A binder for this site has to satisfy mixed chemistry. The surface, on an NAD(+)--protein-arginine ADP-ribosyltransferase from Flavobacteriales, sets greasy isoleucines and aromatic rings among charged side chains and the polar backbone of a loop. Covering the greasy parts means also finding partners for polar groups that lose their water.

The target, possibly one domain of the enzyme: MTAEYSAMKDLMMLACSKLPKQLNVTVFRGAGLTESNFEKTLIKGQKFNFKGHFTSSSIDDFIADDFRRVGNGDVIWQIESKTGVDLKMINSSESEVLFKPYTQYELIDIVSSTKNHNVYIYKIKEL

The starting binder, an antibody Fv: VH: QVQLQQSGPRLVRPSQTLSLTCAISGDSITNFRALWNWIRQSPSRGLEWLGYTLYLSGWSNDYAVSVKSRITVNPDTSRNQFTLQLNSVTPEDTALYYCARLDRLTEETYWGQGTLVTVSS VL: QSALTQPASVSGSPGQSITISCTGTSSDIGNNENVSWYQQHPDKAPKVLLYYVSKRPSGVSSRFSGSKSGNTASLTISGLQAEDQADYHCSSITLDQKWVFGGGTKLTVL

The predicted pose of the binder on its target:
């Protein structure tokens, strides 16, 4: 198991270094309730990262909303990508875009979802 | 137009709990844009942020390290107000206390009128 | 001790320009865009003058401007007027979401 986790992490880092980056592509990430509350207290213009985790996202906002719903969350991250990597070549079943750990973002805006008034869209840009 | 009205006692004995209330008009305490703060001011310390409460599908709080062990900020949605409770006060807690709304998107602030609280025997 | 350092006092004559400095760390000021300035007249609550380093809320005179260079934010008041005599506070929102203030600057209009 540890060797398999280490190999997967190395493959994900290699993908992030070698595959084409998705510059100026909007992607979405659904957040569940188990995510850090610091995101909920962010203020416009603040610079932040998601710490040492790879950040998974999708070009399909419906997929991101489904992940949010399954996790009982109330936040969707709308991300303007700079270095996100499309994982289609590695996982052809999903339109997944992956960001490296410690990728920096800036909060641009927060709006209520037009599809679900109990959901908030956090608009962020990669720095 | 947002207005914050403060109330509470002006004299508190050492070791007791300081309790202040901030009533909100012109906005809802559940507005996701708003951080509902308590700040205090004294000649020796200047302006000092104490903590806030925020509603976004649930309540979140954060507090200054210097008071974290003694402070609670409690929202009350039915009365559209929030309270400060500061336990085990000492004369060093003597200050002019303000509540304030900080807008997360514009950083505009609206402040209460201030309440001077004296901690002495 | 305040997290942000301001001069204790500054003075100027009517019509002049003055600048009040606010120095902190790179995390509090240098790499932080959430820097604000407040004006406080005697016996009044603070009132926001600038936020996001240099943006003015509606109703604040264009005589108030802000800037940042390195770890120092600056408030400049041009065309100094008698009613500008007040205390001025800088603040920032830290990376761990704390609201911090400078020690305050008393402005005297001569």
């Amino acid at each position: 198991m540890t060797a398999e986790y280490s190999a997967m992490k190395d493959l994900m880092m290699l993908a992030c270094s070698k595959l084409p980056k998705q510059l100026n592509v909007t992607v979405f990430r659904g957040a569940g309730l188990t995510e850090s509350n610091f995101e909920k207290t962010l203020i416009k213009g603040q610079k932040f990262n998601f710490k040492g985790h790879f950040t998974s996202s999708s070009i399909d906002d419906f997929i991101a909303d489904d992940f949010r719903r399954v996790g009982n969350g109330d936040v969707i991250w709308q991300i303007e990508s700079k270095t996100g990597v499309d994982l289609k070549m590695i996982n052809s079943s999903e339109s997944e875009v992956l960001f490296k750990p410690y990728t920096q973002y800036e909060l641009i805006d927060i709006v209520s979802s037009t599809k679900n008034h109990n959901v908030y869209i956090y608009k962020i840009k990669e720095l | 137009q947002v207005q914050l009205q403060q109330s509470g006692p002006r004299l508190v004995r050492p070791s007791q709990t300081l309790s202040l209330t901030c009533a909100i008009s012109g906005d809802s305490i559940t507005n996701f844009r708003a951080l509902w703060n308590w700040i205090r001011q004294s000649p020796s310390r200047g302006l000092e942020w104490l903590g806030y409460t925020l509603y976004l599908s649930g309540w979140s709080n954060d507090y200054a390290v210097s008071v974290k062990s003694r402070i609670t900020v409690n929202p009350d949605t039915s009365r559209n107000q929030f309270t400060l409770q500061l336990n085990s006060v000492t004369p060093e807690d003597t200050a002019l206390y303000y509540c304030a709304r900080l807008d997360r998107l514009t950083e505009e602030t609206y402040w209460g009128q201030g309440t001077l609280v004296t901690v002495s025997s | 001790q305040s997290a942000l350092t301001q001069p204790a006092s500054v003075s100027g004559s009517p019509g002049q320009s003055i600048t009040i400095s606010c120095t902190g760390t790179s995390s509090d000021i240098g790499n932080n865009e959430n820097v604000s300035w407040y004006q406080q007249h005697p016996d009044k609550a603070p009132k926001v003058l600038l936020y996001y380093v240099s943006k003015r809320p509606s109703g604040v005179s264009s005589r108030f401007s802000g800037s940042k260079s390195g770890n120092t934010a600056s408030l400049t008041i041009s065309g100094l007027q008698a009613e500008d005599q007040a205390d001025y506070h800088c603040s920032s929102i830290t990376l761990d979401q704390k609201w911090v203030f400078g020690g305050g600057t008393k402005l005297t209009v001569l």

All structures and binding effects described here are computed, not measured. Numbering is sequential along each chain rather than following an antibody scheme. Binder residues are marked heavy or light, and all others belong to the target. Each variant is built on and compared with the reference, the best design so far.

## Variant 1: light 33 and 93

Light Glu33Asp shortens a residue that grazes target Gly45 and Lys47, while light Ile93Leu reshapes one resting on Ile43. Computed binding goes down. No reliable pose emerges, so contacts cannot show which of these conservative edits is responsible.

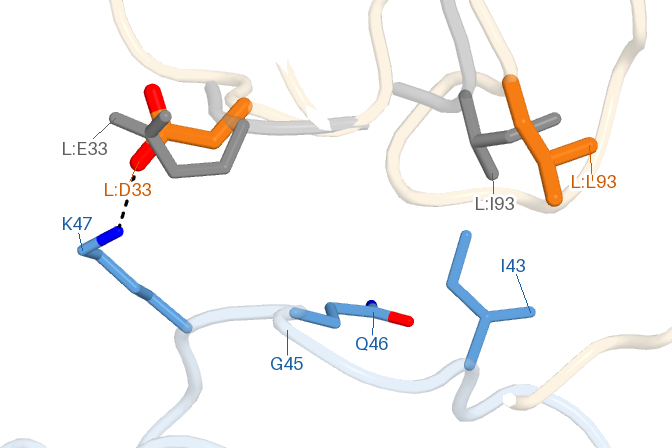
Light Ile93Leu and Glu33Asp, with old side chains in gray, new ones in orange, and target Ile43, Gly45, Gln46 and Lys47 in blue. Only one of the repeated predictions is pictured each time, with dashes for its possible hydrogen bonds; the description keeps to bonds found in a majority of the models.

## Variant 2: heavy 54 and 107

Heavy Leu54Tyr and Glu107Met replace residues that lie against target Thr41 and Ile43, respectively. The pair is computed to be unfavorable, and the binder's placement becomes uncertain. Tyrosine may be too bulky beside Thr41, though the methionine could equally be at fault.

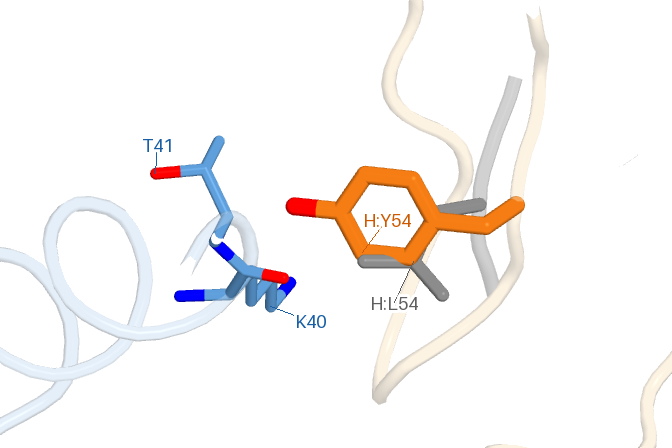
Heavy Leu54Tyr beside target Lys40 and Thr41.

## Variant 3: heavy 104, light 33

Heavy Arg104Lys comes with light Glu33Arg, at the rim near target Lys47. The original arginine, in CDR-H3, hydrogen bonds to Tyr122 and the backbone of Lys40 and Leu42, touches Thr41, and pairs its own backbone with that of Lys44.

Predicted affinity is lower, with no dependable pose. Lysine keeps the charge but probably cannot reproduce arginine's fan of hydrogen bonds, and a new positive charge near Lys47 may also cost something.

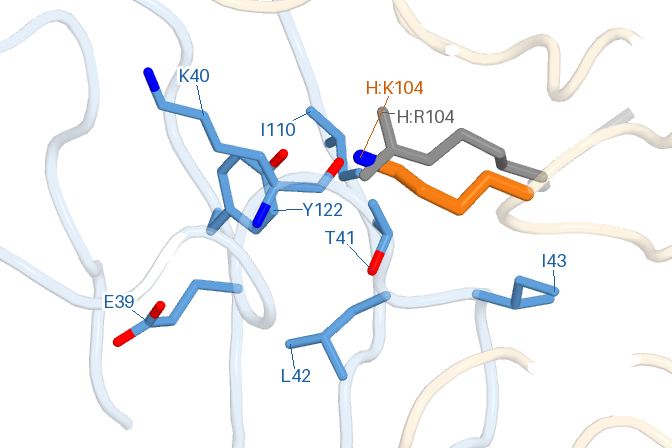
Heavy Arg104Lys, overlaid on the reference pose, near target Lys40, Leu42 and Tyr122.

## Variant 4: heavy 56 and 105

Heavy Leu56Val trims a side chain that meets target Lys40, Tyr120 and Tyr122, and heavy Leu105Tyr enlarges one that meets Ile110. Together they are predicted to destabilize the complex. The new contacts are unresolved, but valine may fall short, or tyrosine may crowd its neighbors.

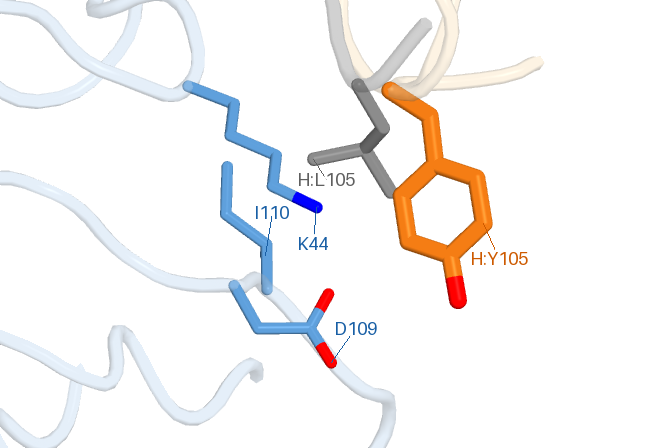
Heavy Leu105Tyr, overlaid on the reference pose, near target Lys44, Asp109 and Ile110.

## Variant 5: heavy 35, light 97

Heavy Leu35Met alters a contact with target Ile43, and light Gln97Tyr replaces a hydrogen bond partner of Gln46. Computed binding drops, and the model settles on no clear arrangement. Methionine's flexibility and tyrosine's bulk are both possible causes.

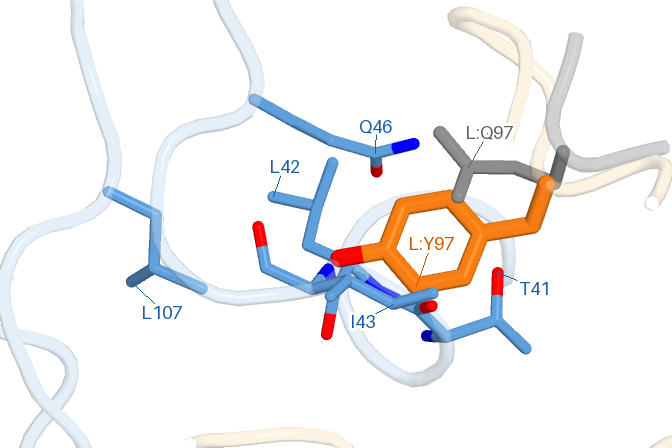
Light Gln97Tyr, overlaid on the reference pose, near target Thr41, Ile43 and Gln46.

## Variant 6: heavy 32, light 33

Heavy Phe32Met removes a ring lying against target Ile110 and Tyr120, while light Glu33Arg again reverses the charge beside Lys47. The result is a lower predicted affinity and no trustworthy pose. Lost aromatic packing or charge repulsion could explain it. The starting design remains the reference.

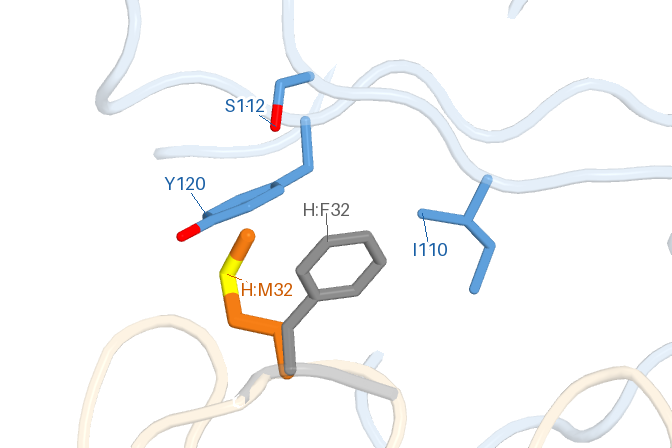
Heavy Phe32Met, overlaid on the reference pose, near target Ile110, Ser112 and Tyr120.

## Variant 7: heavy 58, light 34

Heavy Gly58Arg adds a side chain where there is no consistent target contact. Light Asn34Leu replaces an amide that hydrogen bonds to the backbone of Lys44. Computed binding goes up, and both edits enter the reference.

The arginine reaches Leu33 and forms a salt bridge with Asp74, although it also sits near the positive Lys40. The leucine settles against Ile43 and Gln46, while light Tyr52 now touches Lys44 and bonds to its backbone. The binder thus seems to gain packing without leaving that backbone unpartnered, though the two edits cannot be weighed separately.

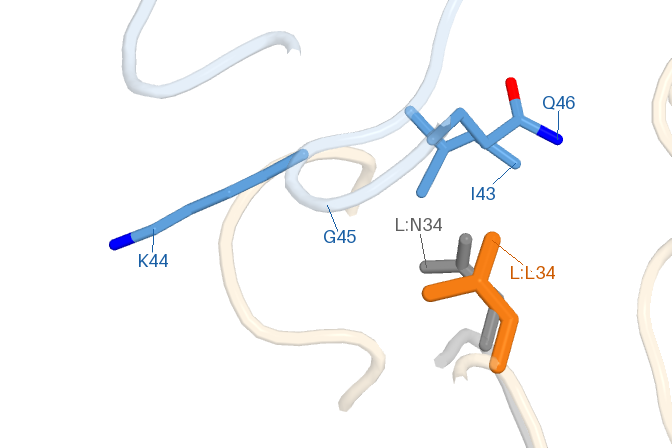
Light Asn34Leu beside target Ile43, Lys44, Gly45 and Gln46.

## Variant 8: heavy 56 and 104

Heavy Leu56Trp and Arg104Trp put large rings in place of the leucine against target Lys40, Tyr120 and Tyr122 and the arginine bonded to the target backbone. This is computed to be strongly unfavorable. No credible pose remains, plausibly because of crowding and lost hydrogen bonds.

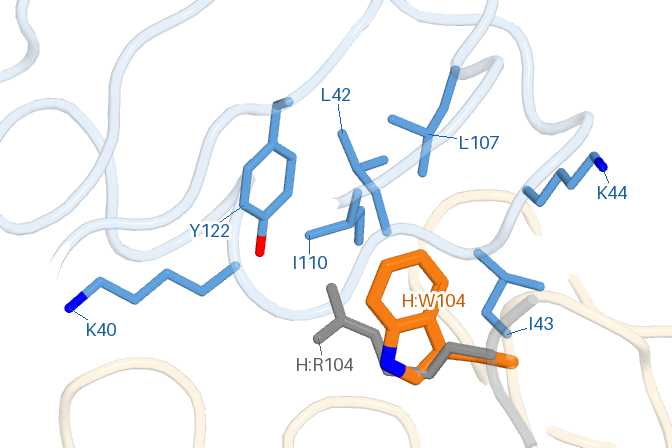
Heavy Arg104Trp, overlaid on the reference pose, near target Lys40, Leu42, Lys44 and Tyr122.

## Variant 9: heavy 104

Heavy Arg104Val, on its own, removes the side chain that bonds to target Lys40, Leu42 and Tyr122 and leans on Thr41 and Ile43. Predicted affinity is far lower, and the binder has no well-defined position. Here the loss belongs to one edit. Short, nonpolar valine presumably cannot replace a group that donates hydrogen bonds to several oxygens at once.

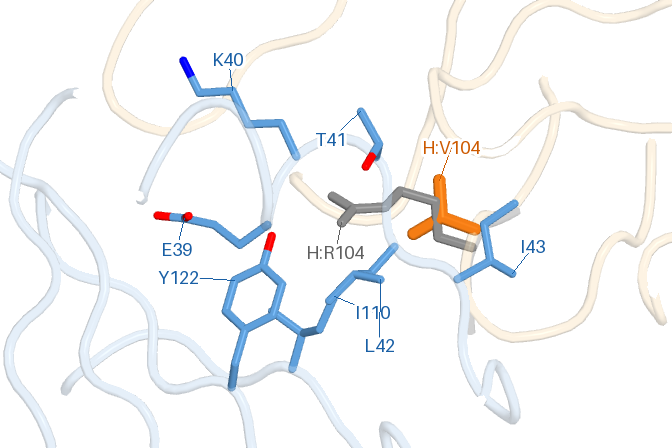
Heavy Arg104Val among target Lys40, Thr41, Leu42, Ile43 and Tyr122.

## Variant 10: light 97

Light Gln97Gly deletes a side chain that, in this reference, hydrogen bonds to target Thr41 and Gln46. Computed binding is essentially unchanged, and the reference is kept. Glycine only brushes Phe38 and Gln46, suggesting that the lost bonds are worth little more than those water would make.

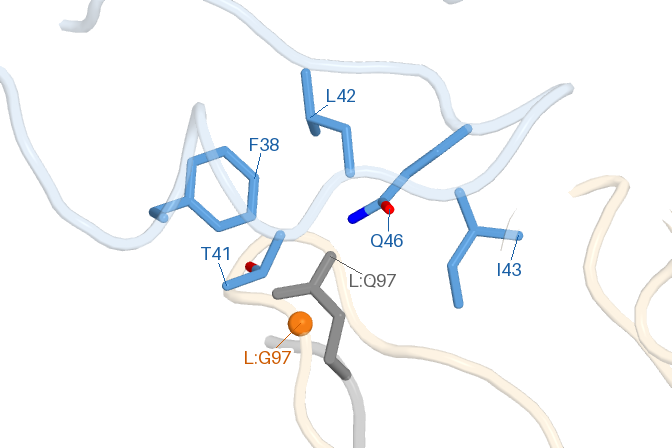
Light Gln97Gly near target Phe38, Thr41 and Gln46.

## Variant 11: heavy 56, light 34

Heavy Leu56Phe enlarges the contact with target Lys40, Tyr120 and Tyr122, while light Leu34Asn returns the leucine on Ile43 and Gln46 to asparagine. The combination is predicted to destabilize the complex severely, leaving its geometry uncertain. The ring may fit poorly, and the reversion may give up useful packing.

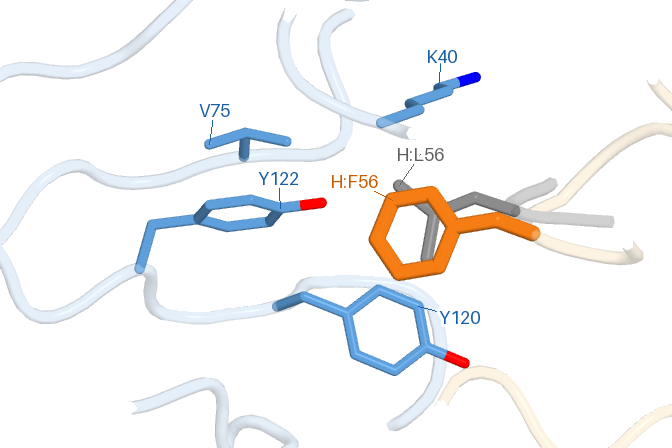
Heavy Leu56Phe near target Lys40, Val75, Tyr120 and Tyr122.

## Variant 12: heavy 104, light 52

Heavy Arg104Met and light Tyr52Glu each replace a partner of the target backbone, the first at Lys40 and Leu42, the second at Lys44. Computed binding falls sharply, with no reliable pose to inspect. Methionine offers length and glutamate polarity, but neither side chain normally donates hydrogen bonds, which may explain the loss.

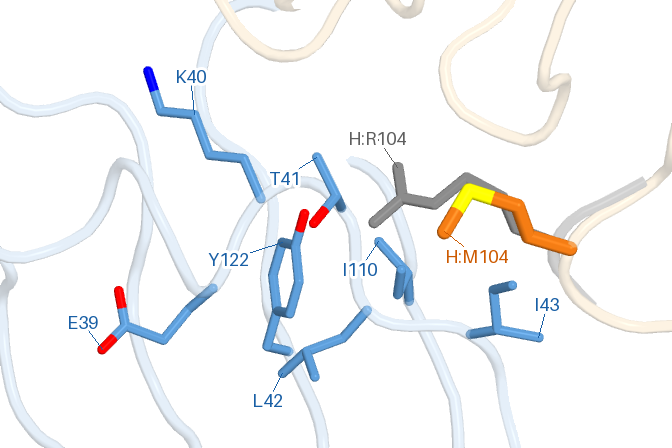
Heavy Arg104Met, overlaid on the reference pose, near target Lys40, Leu42 and Tyr122.

## Variant 13: heavy 57, light 97

Heavy Ser57Gly removes a hydroxyl bonded to target Asp74, and light Gln97Asn shortens the amide bonded to Thr41 and Gln46. Predicted affinity is lower.

Asparagine keeps both partners and adds a bond to the Thr41 backbone, but glycine hardly reaches Asp74, and light Tyr52 loses its packing against Lys44. The weakened Asp74 contact is a plausible cause, although the serine edit is not isolated.

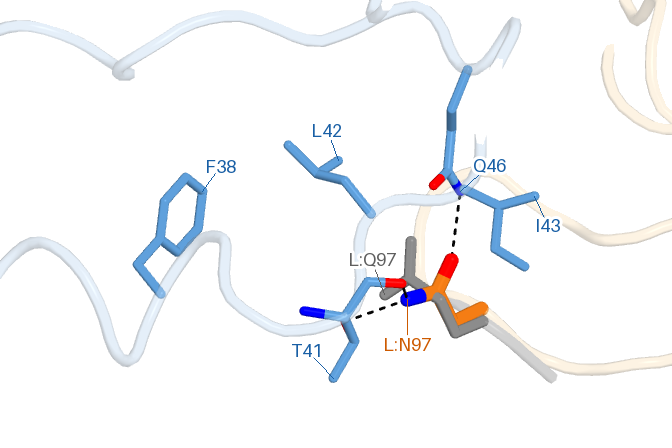
Light Gln97Asn near target Phe38, Thr41 and Gln46.

## Variant 14: heavy 57 and 104

Heavy Ser57Gly and Arg104Gly strip away the side chains bonded to target Asp74 and to Lys40, Leu42 and Tyr122. The pair is computed to be highly unfavorable and yields no convincing pose. Missing hydrogen bonds and floppier loops could both contribute.

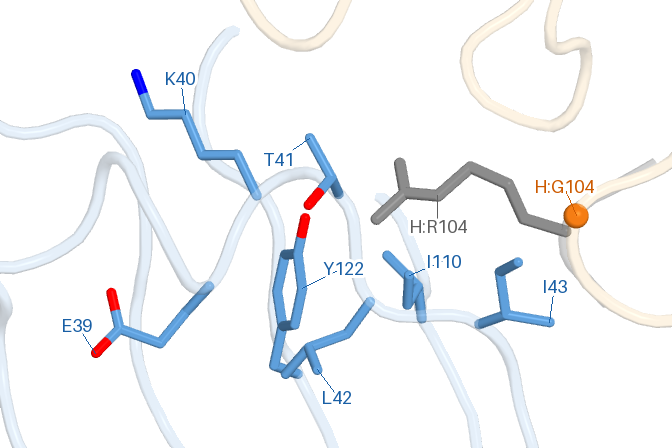
Heavy Arg104Gly, overlaid on the reference pose, near target Lys40, Leu42 and Tyr122.

## Variant 15: heavy 105

Heavy Leu105Phe exchanges the leucine against target Ile110 for an aromatic residue. Computed binding goes down steeply, and the new contacts cannot be placed. Since both side chains are hydrophobic, the likely problem is size or shape, which also fits the earlier variant with tyrosine here.

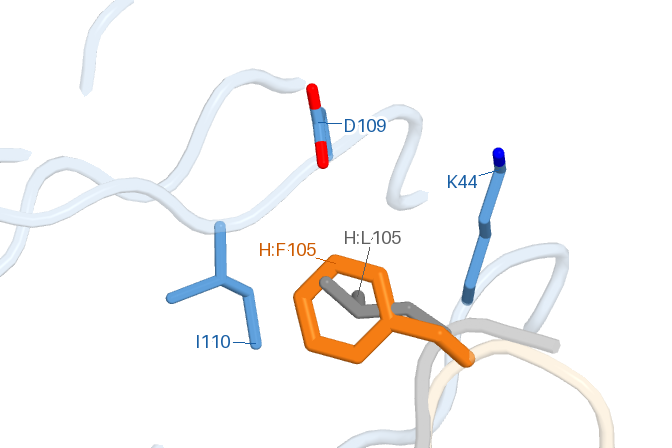
Heavy Leu105Phe near target Lys44, Asp109 and Ile110.

## Variant 16: heavy 60 and 107

Heavy Ser60Tyr and Glu107Gln change two residues that only skim the target, at Asn37 and Ile43 respectively. They are predicted to stabilize the complex, and both are carried forward.

Tyrosine lies against Asn37 and Lys40 and hydrogen bonds to Lys40 and Asp74, while glutamine stays in faint contact with Ile43 and Lys44. A ring with a polar tip seems suited to this mixed patch, but removing a charge beside Ile43 may help too.

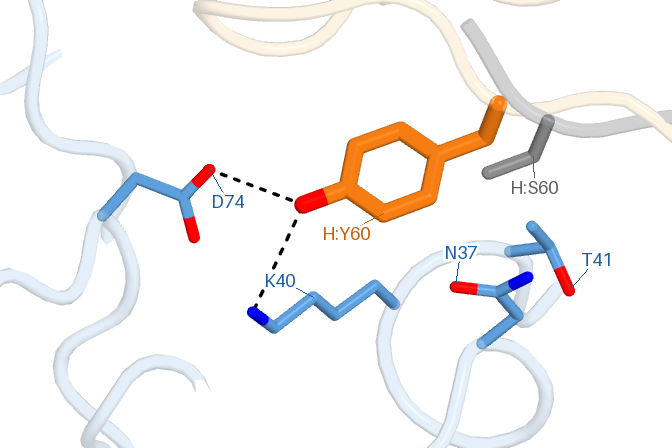
Heavy Ser60Tyr near target Asn37, Lys40, Thr41 and Asp74.

## Variant 17: light 93

Light Ile93Leu moves the branch point of a side chain resting on target Ile43. Predicted affinity is higher, making this the new reference.

Leucine still contacts Ile43, and the differences appear elsewhere. Heavy Leu56 trades Tyr122 for Asp74, the heavy Ser57 backbone bonds to Asp74, and heavy Gln107 replaces light Tyr52 in bonding to the Lys44 backbone. Light Thr94 loses its backbone bond to Gln46. A subtle reseating may be responsible, though the contacts give no clear explanation. The same edit appears in variant 1, where either light Glu33Asp or the different background could account for the opposite outcome.

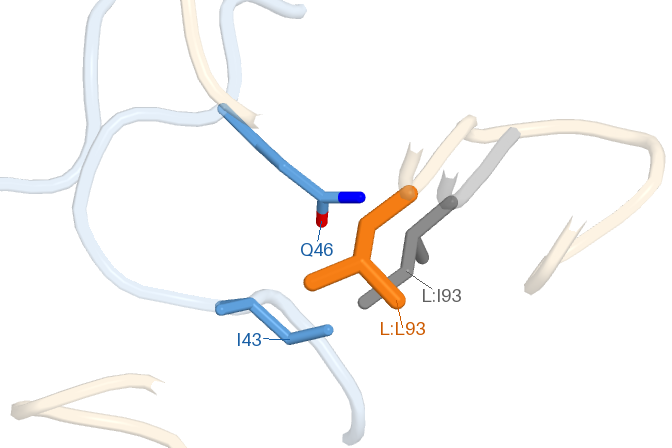
Light Ile93Leu beside target Ile43 and Gln46.

## What the predictions favor

Variant 17 is the best design overall, with a confidently modelled interface and far higher predicted affinity than the start. It carries heavy Gly58Arg, Ser60Tyr and Glu107Gln, plus light Asn34Leu and Ile93Leu.

Its sequence: VH: QVQLQQSGPRLVRPSQTLSLTCAISGDSITNFRALWNWIRQSPSRGLEWLGYTLYLSRWYNDYAVSVKSRITVNPDTSRNQFTLQLNSVTPEDTALYYCARLDRLTQETYWGQGTLVTVSS VL: QSALTQPASVSGSPGQSITISCTGTSSDIGNNELVSWYQQHPDKAPKVLLYYVSKRPSGVSSRFSGSKSGNTASLTISGLQAEDQADYHCSSLTLDQKWVFGGGTKLTVL

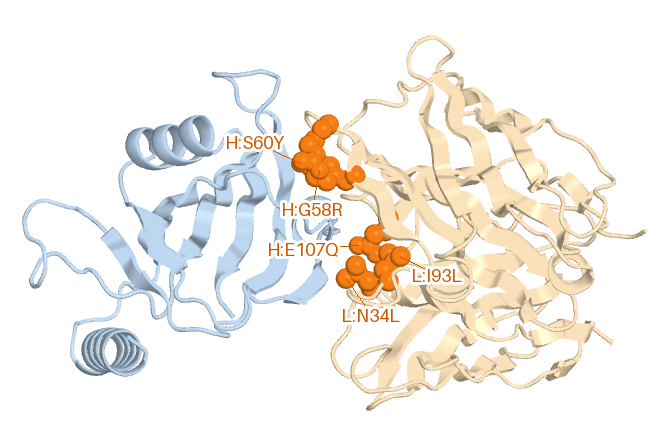
The final complex, with the target in pale blue, the binder in pale orange, and side chains that differ from the start as orange spheres.

The predictions favor an arginine at heavy 104, bonded to target Tyr122 and the backbone of Lys40 and Leu42. Every variant that replaces it has lower computed binding, even the one with lysine. Around it they favor closely fitted hydrophobic residues: leucines at heavy 35, light 34 and light 93 on Ile43, heavy Leu54 on Thr41, heavy Leu56 on Lys40 and Tyr120, and heavy Leu105 and Phe32 on Ile110.

Near target Asn37, Lys40 and Asp74, the preferred design combines packing with hydrogen bonds through heavy Ser57 and Tyr60. Heavy Arg58 extends the contact to Leu33, although its salt bridge is absent from the final model. A neutral glutamine at heavy 107 partners the Lys44 backbone, while light 97 can lose its side chain at little predicted cost.

The clearest things to avoid are losing heavy Arg104 and placing an aromatic ring at heavy 105. Resizing heavy Leu56 or replacing light Glu33 also looks unfavorable, though that evidence comes only from paired edits.